Minibinder mutations against an EfeO-type cupredoxin-like domain

The target is an EfeO-type cupredoxin-like domain-containing protein from Sphingomonas.

Target sequence: MKALILSLAVLATPAAAQAPNWAKAQPISITMTDHGFVPRRIALRQGAPYVLRVTNRSDKGHNLTQKAFFAAARVRPEDRGETRDGQIVLASGERVTVRFLAPVTRRGGTYQFSSTTLADASDDYKGVFVIR

Starting binder: MSIEEEFRRLLENPGDEELFRRFFDKHMRPYLGEEEFRSIFREAREAFPEGDEEERREILEDYRYLIEALRKGR

The two are predicted to dock like this:
Amino acid sequence: MKALILSLAVLATPAAAQAPNWAKAQPISITMTDHGFVPRRIALRQGAPYVLRVTNRSDKGHNLTQKAFFAAARVRPEDRGETRDGQIVLASGERVTVRFLAPVTRRGGTYQFSSTTLADASDDYKGVFVIR
Amino acid sequence: MSIEEEFRRLLENPGDEELFRRFFDKHMRPYLGEEEFRSIFREAREAFPEGDEEERREILEDYRYLIEALRKGR
């Protein structure tokens, strides 16, 4: 008489429904040189997925610091340790990969980032993410 | 021509994939994977045509430092 099947169907598939599509992530790369970040200006589409590679190709430690950016971005949970305290910290020769969704903000919003080491403060060691 | 002159020419012709590939093959392939090259140099290719004279000079200087670091094996 009855086909009472439906009620048990809805196990939400939380991981698939909540996970960003990292396969669509656009690669972006930032190099730390002895003279600054290259590139120093990076354009990001609001809410889009990115895979950021940061490589320190200098002979000193540097960081990439922007608390507001990393708070507004949706960093992949497995990568959050790499952006702790709103910064990526790399010793000479180190590299890191961080996956994130770009912040959703007003078009043309910017996030100026910098290396906050004492040596870099005098060198104007900064760049910018531009949200479009 | 010098690597700096070749790089400037690449940036002055941002849609020319043949120039882009030749620059990579000639100067960058020993030091950098193609995907990383494309992601780093895409930003310069997009910014250079729209920049004023000072912005263009800044891009050339920044990427000169990058190229120097790569060729040193860093």

All structures and binding outcomes here are computed, and none has been checked by experiment.

Trial 1. Y65→H + R74→M. Binder Y65 rests on target H35, while R74 pairs with target D34, lies against R57 and hydrogen-bonds to its backbone. This variant is predicted to bind about as strongly as the starting design, which stays the baseline. H65 still meets H35. M74 keeps the R57 contacts and adds packing on target S58 and D59, perhaps offsetting the lost salt bridge.

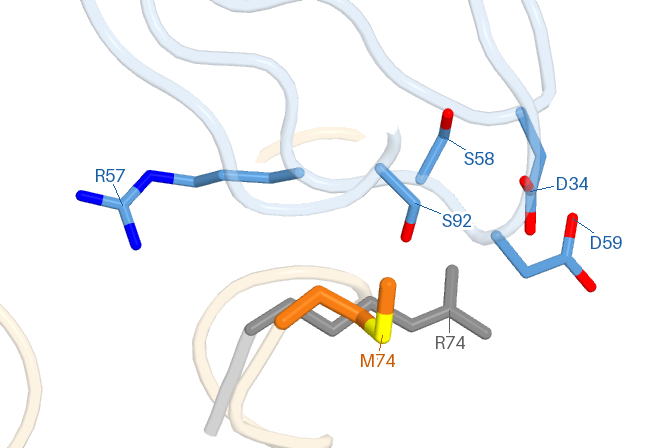
R74→M beside target D34, R57, S58 and D59, with the old side chain gray, the new one orange and the target blue. The close-ups each come from a single predicted structure, whose polar contacts are dashed; the text goes by what most predictions agree on, which may be fewer bonds.

Trial 2. E58→W + R74→Y. Binder E58 forms a salt bridge with target R40, and R74 with target D34. The binder likely binds as before, so the baseline stands. W58 only grazes R40, while Y74 lies along target R57, S58 and D59 and keeps the backbone hydrogen bond. Neither salt bridge appears essential here.

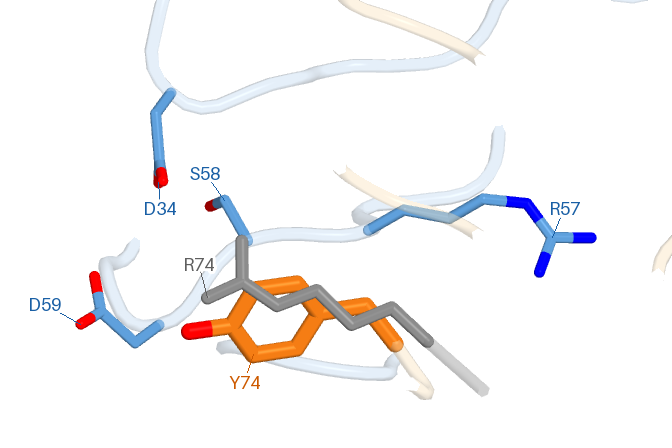
R74→Y with target D34, R57, S58 and D59.

Trial 3. E36→R + E58→W. These binder glutamates pair with target R57 and R40, respectively. Modeling suggests a large loss of affinity, and no reliable pose emerges. Since W58 is tolerated in trial 2, suspicion falls on R36, which would put a positive charge beside a target arginine.

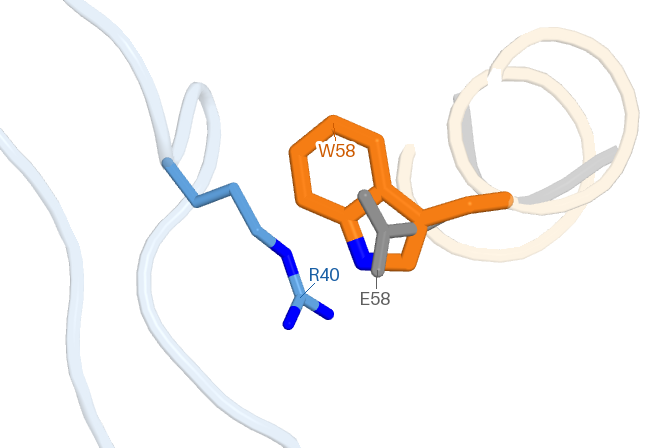
E58→W near target R40, with the variant overlaid on the earlier pose.

Trial 4. E43→Q + R74→K. Binder E43 sits against target P39 and I42, and R74 holds target D34 and R57. The prediction is better, and this becomes the baseline. Q43 hydrogen-bonds to the backbone of target S29, and its amide can donate a hydrogen bond where a carboxylate cannot. K74 keeps R57 and bridges both D34 and D59, while binder E55 picks up target R41. Either mutation could be responsible.

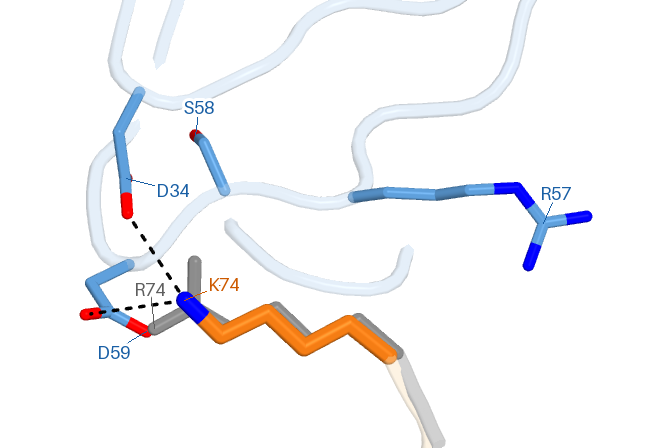
R74→K among target D34, R57, S58 and D59.

Trial 5. E55→R + L66→I. Binder E55 pairs with target R41, and L66 covers target T31 and V38. The modeled complex is strongly destabilized. I66 touches the same residues as the leucine, but R55 brings a like charge close to R41. Repulsion is a plausible cause, though the branched isoleucine may also fit less well.

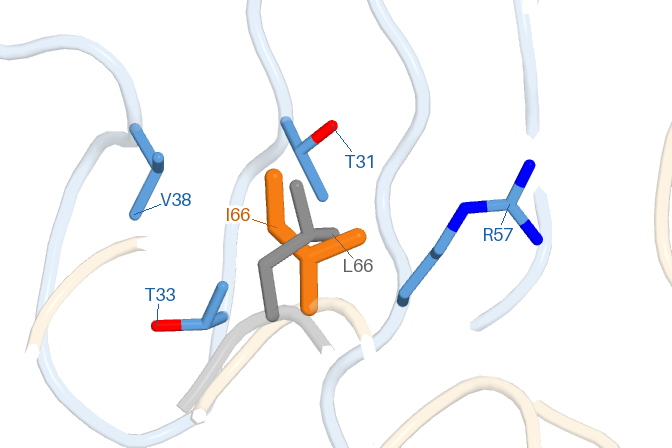
L66→I with target T31, T33, V38 and R57.

Trial 6. Y65→R + K74→R. Binder Y65 leans on target H35, and K74 engages target D34, R57 and D59. The complex is expected to weaken sharply. The pose shifts, leaving R65 near the positive target R40 and R74 hardly reaching R57, and binder D62 and Y63 lose target V38. The penalty may reflect this displacement more than either side chain itself.

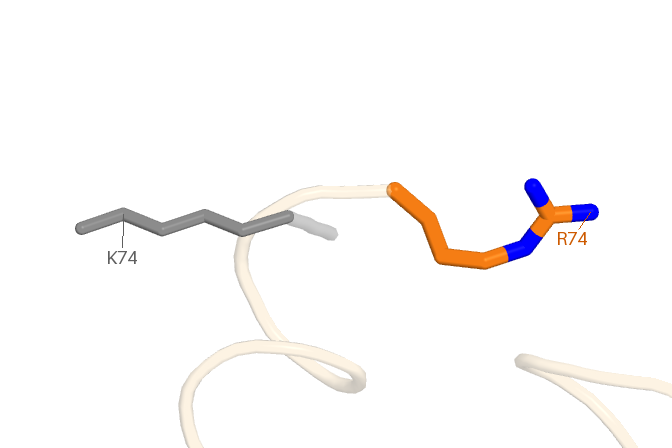
K74→R with the old binder overlaid on the new pose and no target residue near enough to draw.

Trial 7. R42→I + E58→G. Binder R42 hydrogen-bonds to the backbone of target P27, and E58 pairs with target R40. This variant is predicted to bind more weakly than the baseline. I42 finds no lasting contact, G58 scarcely meets R40, and binder Q43 loses its hydrogen bond. Isoleucine cannot replace arginine as a donor, and glycine may also loosen the helix.

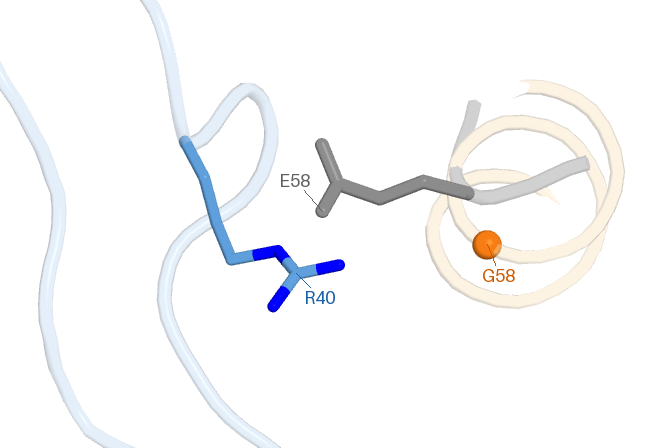
E58→G next to target R40.

Trial 8. L32→Q + Q43→E. Binder L32 just brushes target R57, while Q43 contacts target S29 and P39. The binder likely binds much more loosely. Q32 has no stable partner, and E43 trades S29 for target I42 and the backbone of A43. That fits a preference for glutamine at 43, but losing the leucine could also disturb the binder's own packing.

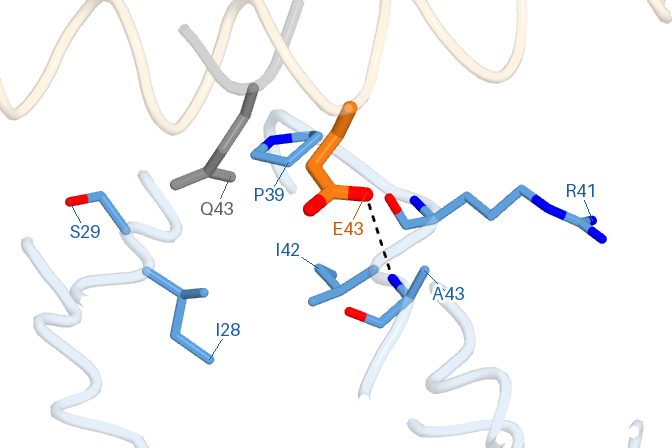
Q43→E with target I28, S29, P39, I42 and A43.

Trial 9. E36→A + K74→E. Binder E36 now reaches target R53, R57 and R95, while K74 pairs with target D34 and D59. Modeling suggests a steep drop in affinity. A36 leaves the arginines unpartnered, and E74 keeps its backbone hydrogen bond but puts a negative charge next to D59. Both mutations plausibly spoil the charge match.

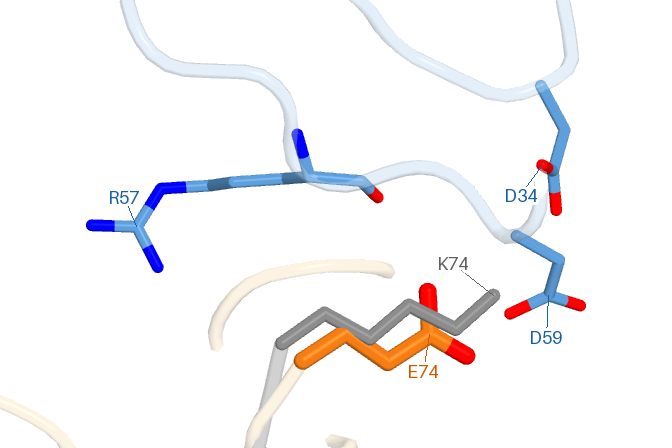
K74→E near target D34, R57 and D59.

Trial 10. S39→A + D62→E. Binder S39 hydrogen-bonds to target S29, and D62 touches target V38 and pairs with R40. The predicted result is worse than the baseline. A39 touches only target P27. E62 packs against V38 and R40 and hydrogen-bonds to the R40 backbone, but the salt bridges from binder positions 55, 58 and 62 disappear. The new contacts apparently fail to cover the losses.

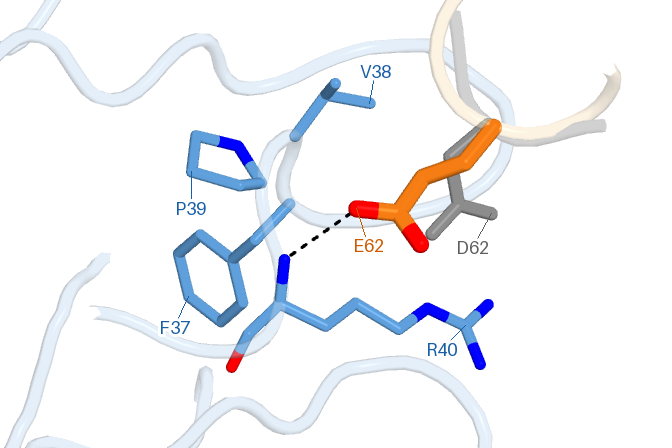
D62→E alongside target F37, V38, P39 and R40.

Trial 11. E36→D + Y65→F. Binder E36 bridges the target's arginine cluster, and Y65 lies on target H35. The modeled complex is essentially unaffected, and the baseline stays. F65 keeps H35, so the hydroxyl looks dispensable. The shorter D36 makes no persistent contact, suggesting that a nearby negative charge may be enough without direct salt bridges.

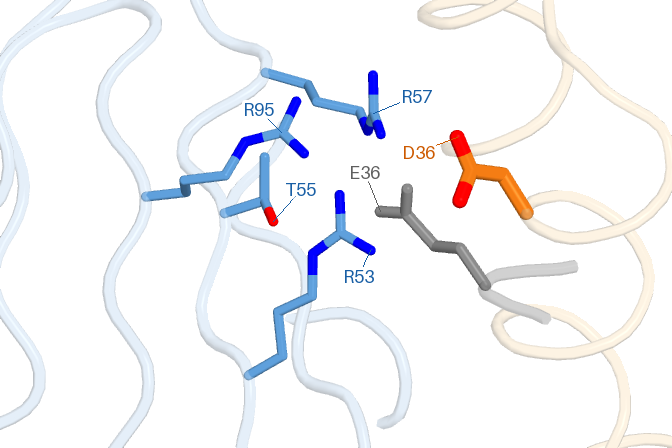
E36→D with target R53, T55, R57 and R95.

Trial 12. E55→Q + D62→H. Binder E55 pairs with target R41, and D62 contacts target V38 and R40. The complex is expected to weaken greatly. The binder adopts a different pose, with Q55 unengaged and H62 against target S29, I30, T31, V38 and P39. Those new contacts probably cannot make up for removing two acids that face arginines.

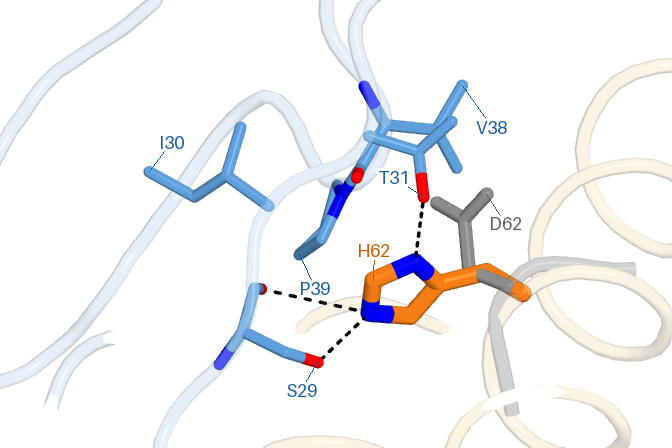
D62→H with target S29, I30, T31, V38 and P39, the old binder overlaid on the new pose.

Trial 13. R22→A + E53→P. Neither binder residue has a steady contact with the target. This variant is predicted to bind more strongly and becomes the baseline. The new residues also stay clear of the target, while binder Y65 gains target T33 and E58 loses some packing on target R40. The contacts do not explain the gain, though proline near the start of helix 4 might steady the fold.

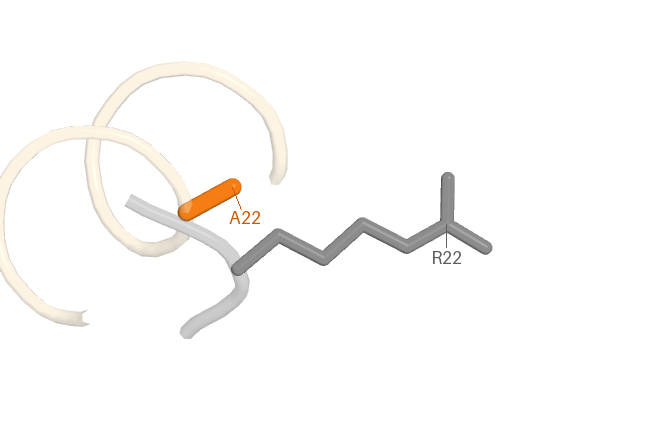
R22→A with the old binder overlaid on the new pose and no target residue within drawing range.

Trial 14. Q43→Y + K74→L. Binder Q43 touches target I28 and the S29 backbone, and K74 holds target R57 and D59. The binder likely binds far more loosely. Y43 turns to target P39 and R41, while L74 keeps R57 but has no salt bridge. Uncharged residues at 74 are tolerated in trials 1 and 2, so the bulky tyrosine is the likelier cause.

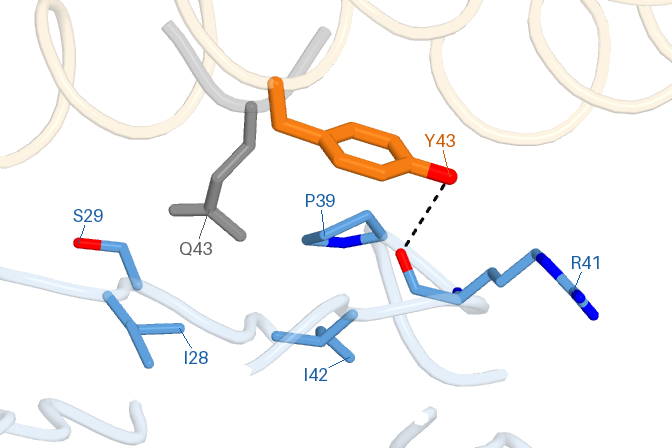
Q43→Y with target I28, S29, P39, R41 and I42.

Trial 15. E58→Y + Y63→H. Binder E58 pairs with target R40, and Y63 rests on target V38. Modeling suggests that much affinity is lost. Y58 lies against R40 without a salt bridge, H63 still meets V38, and binder Y65 lets go of target T33. Given the earlier tolerance of W58, the smaller, more polar H63 may be a poor cover for the valine.

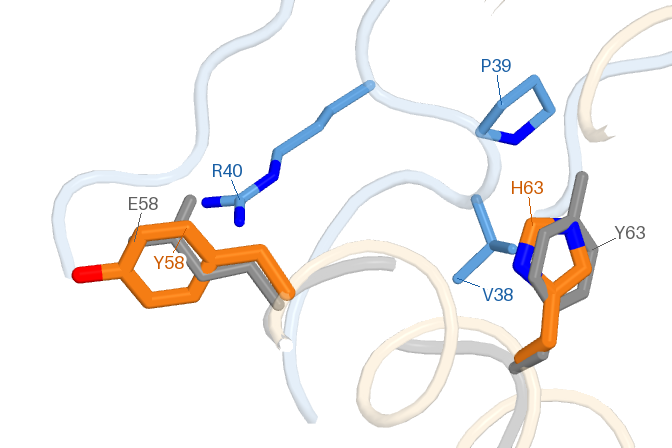
Y63→H and E58→Y with target V38, P39 and R40.

Trial 16. L66→T + K74→Q. Binder L66 spans target T31 and V38, and K74 holds target R57 and D59. The prediction is far worse than the baseline. The pose shifts, T66 keeps only V38, and Q74 loses its hold on the target. Threonine is probably too short and polar for this patch, although its effect is not isolated.

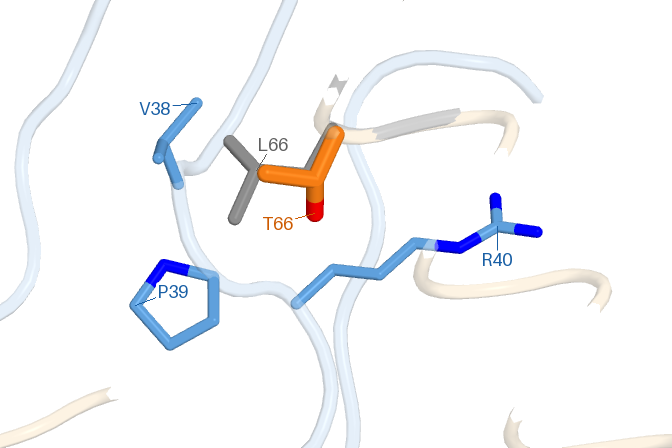
L66→T with target V38, P39 and R40, the old binder overlaid on the new pose.

Trial 17. S39→V + D62→E. Binder S39 touches target P27 and I28 and hydrogen-bonds to S29, while D62 contacts target V38 and R40. The modeled complex is stabilized, and both mutations enter the baseline. V39 gives up the hydrogen bond but sets a nonpolar side chain against P27 and I28, and E62 reaches the R40 backbone as in trial 10. That comparison suggests valine fills the space better than alanine, although the background also differs at 22 and 53.

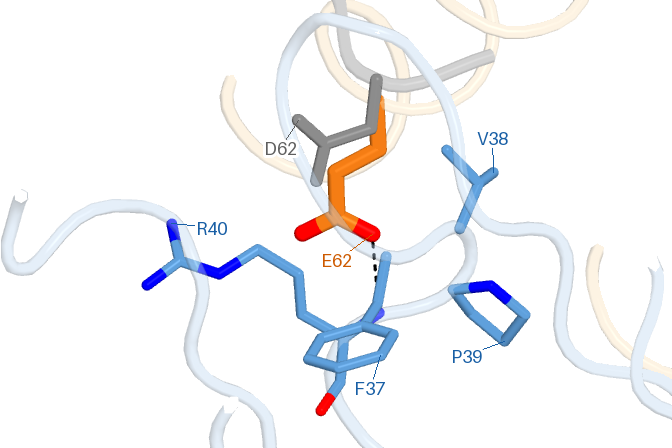
D62→E alongside target F37, V38, P39 and R40.

Trial 18. Y65→R + K74→R. Binder Y65 covers target T33 and H35, and K74 holds target R57 and D59. The complex is expected to stay about as strong, so the baseline is kept. R65 retains H35, and R74 keeps R57 while pairing with target D34. The same mutations fare badly in trial 6, so the intervening changes may help hold the pose.

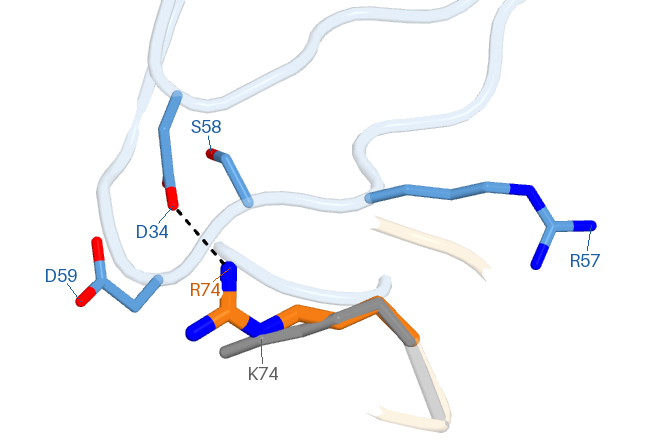
K74→R among target D34, R57, S58 and D59.

The best design comes from trial 17 and carries R22→A + S39→V + E43→Q + E53→P + D62→E + R74→K. It has a confidently modeled interface and is predicted to bind far better than the start.

Final binder: MSIEEEFRRLLENPGDEELFRAFFDKHMRPYLGEEEFRVIFRQAREAFPEGDPEERREILEEYRYLIEALRKGK

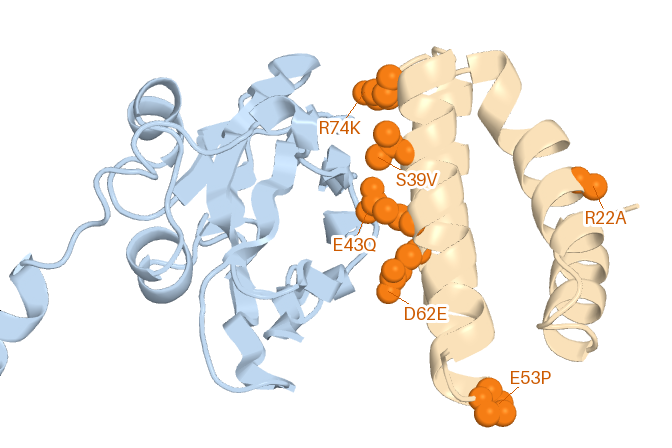
The final complex, with the target pale blue, the binder pale orange and the mutated side chains as orange spheres.

The predictions favor two helices laid across the target's strands. On binder helix 3, they favor nonpolar V39 against target P27 and I28, with R42 and Q43 hydrogen-bonding to the target backbone at P27 and S29. On helix 4, they favor an acid at 62 beside target V38 and R40, and the large hydrophobic Y63, L66 and L70 over target V38, T31 and R57. Binder position 65 accepts several side chains against target H35.

Around that center, the models prefer acids at binder positions 36 and 55, facing target arginines, and a long side chain at 74 along target R57, with lysine also reaching D59. They argue against positive charge at 36 or 55, negative charge at 74, a bulky ring at 43, and smaller, more polar residues at 63 or 66. Since every trial changes two residues, each of these preferences remains an inference.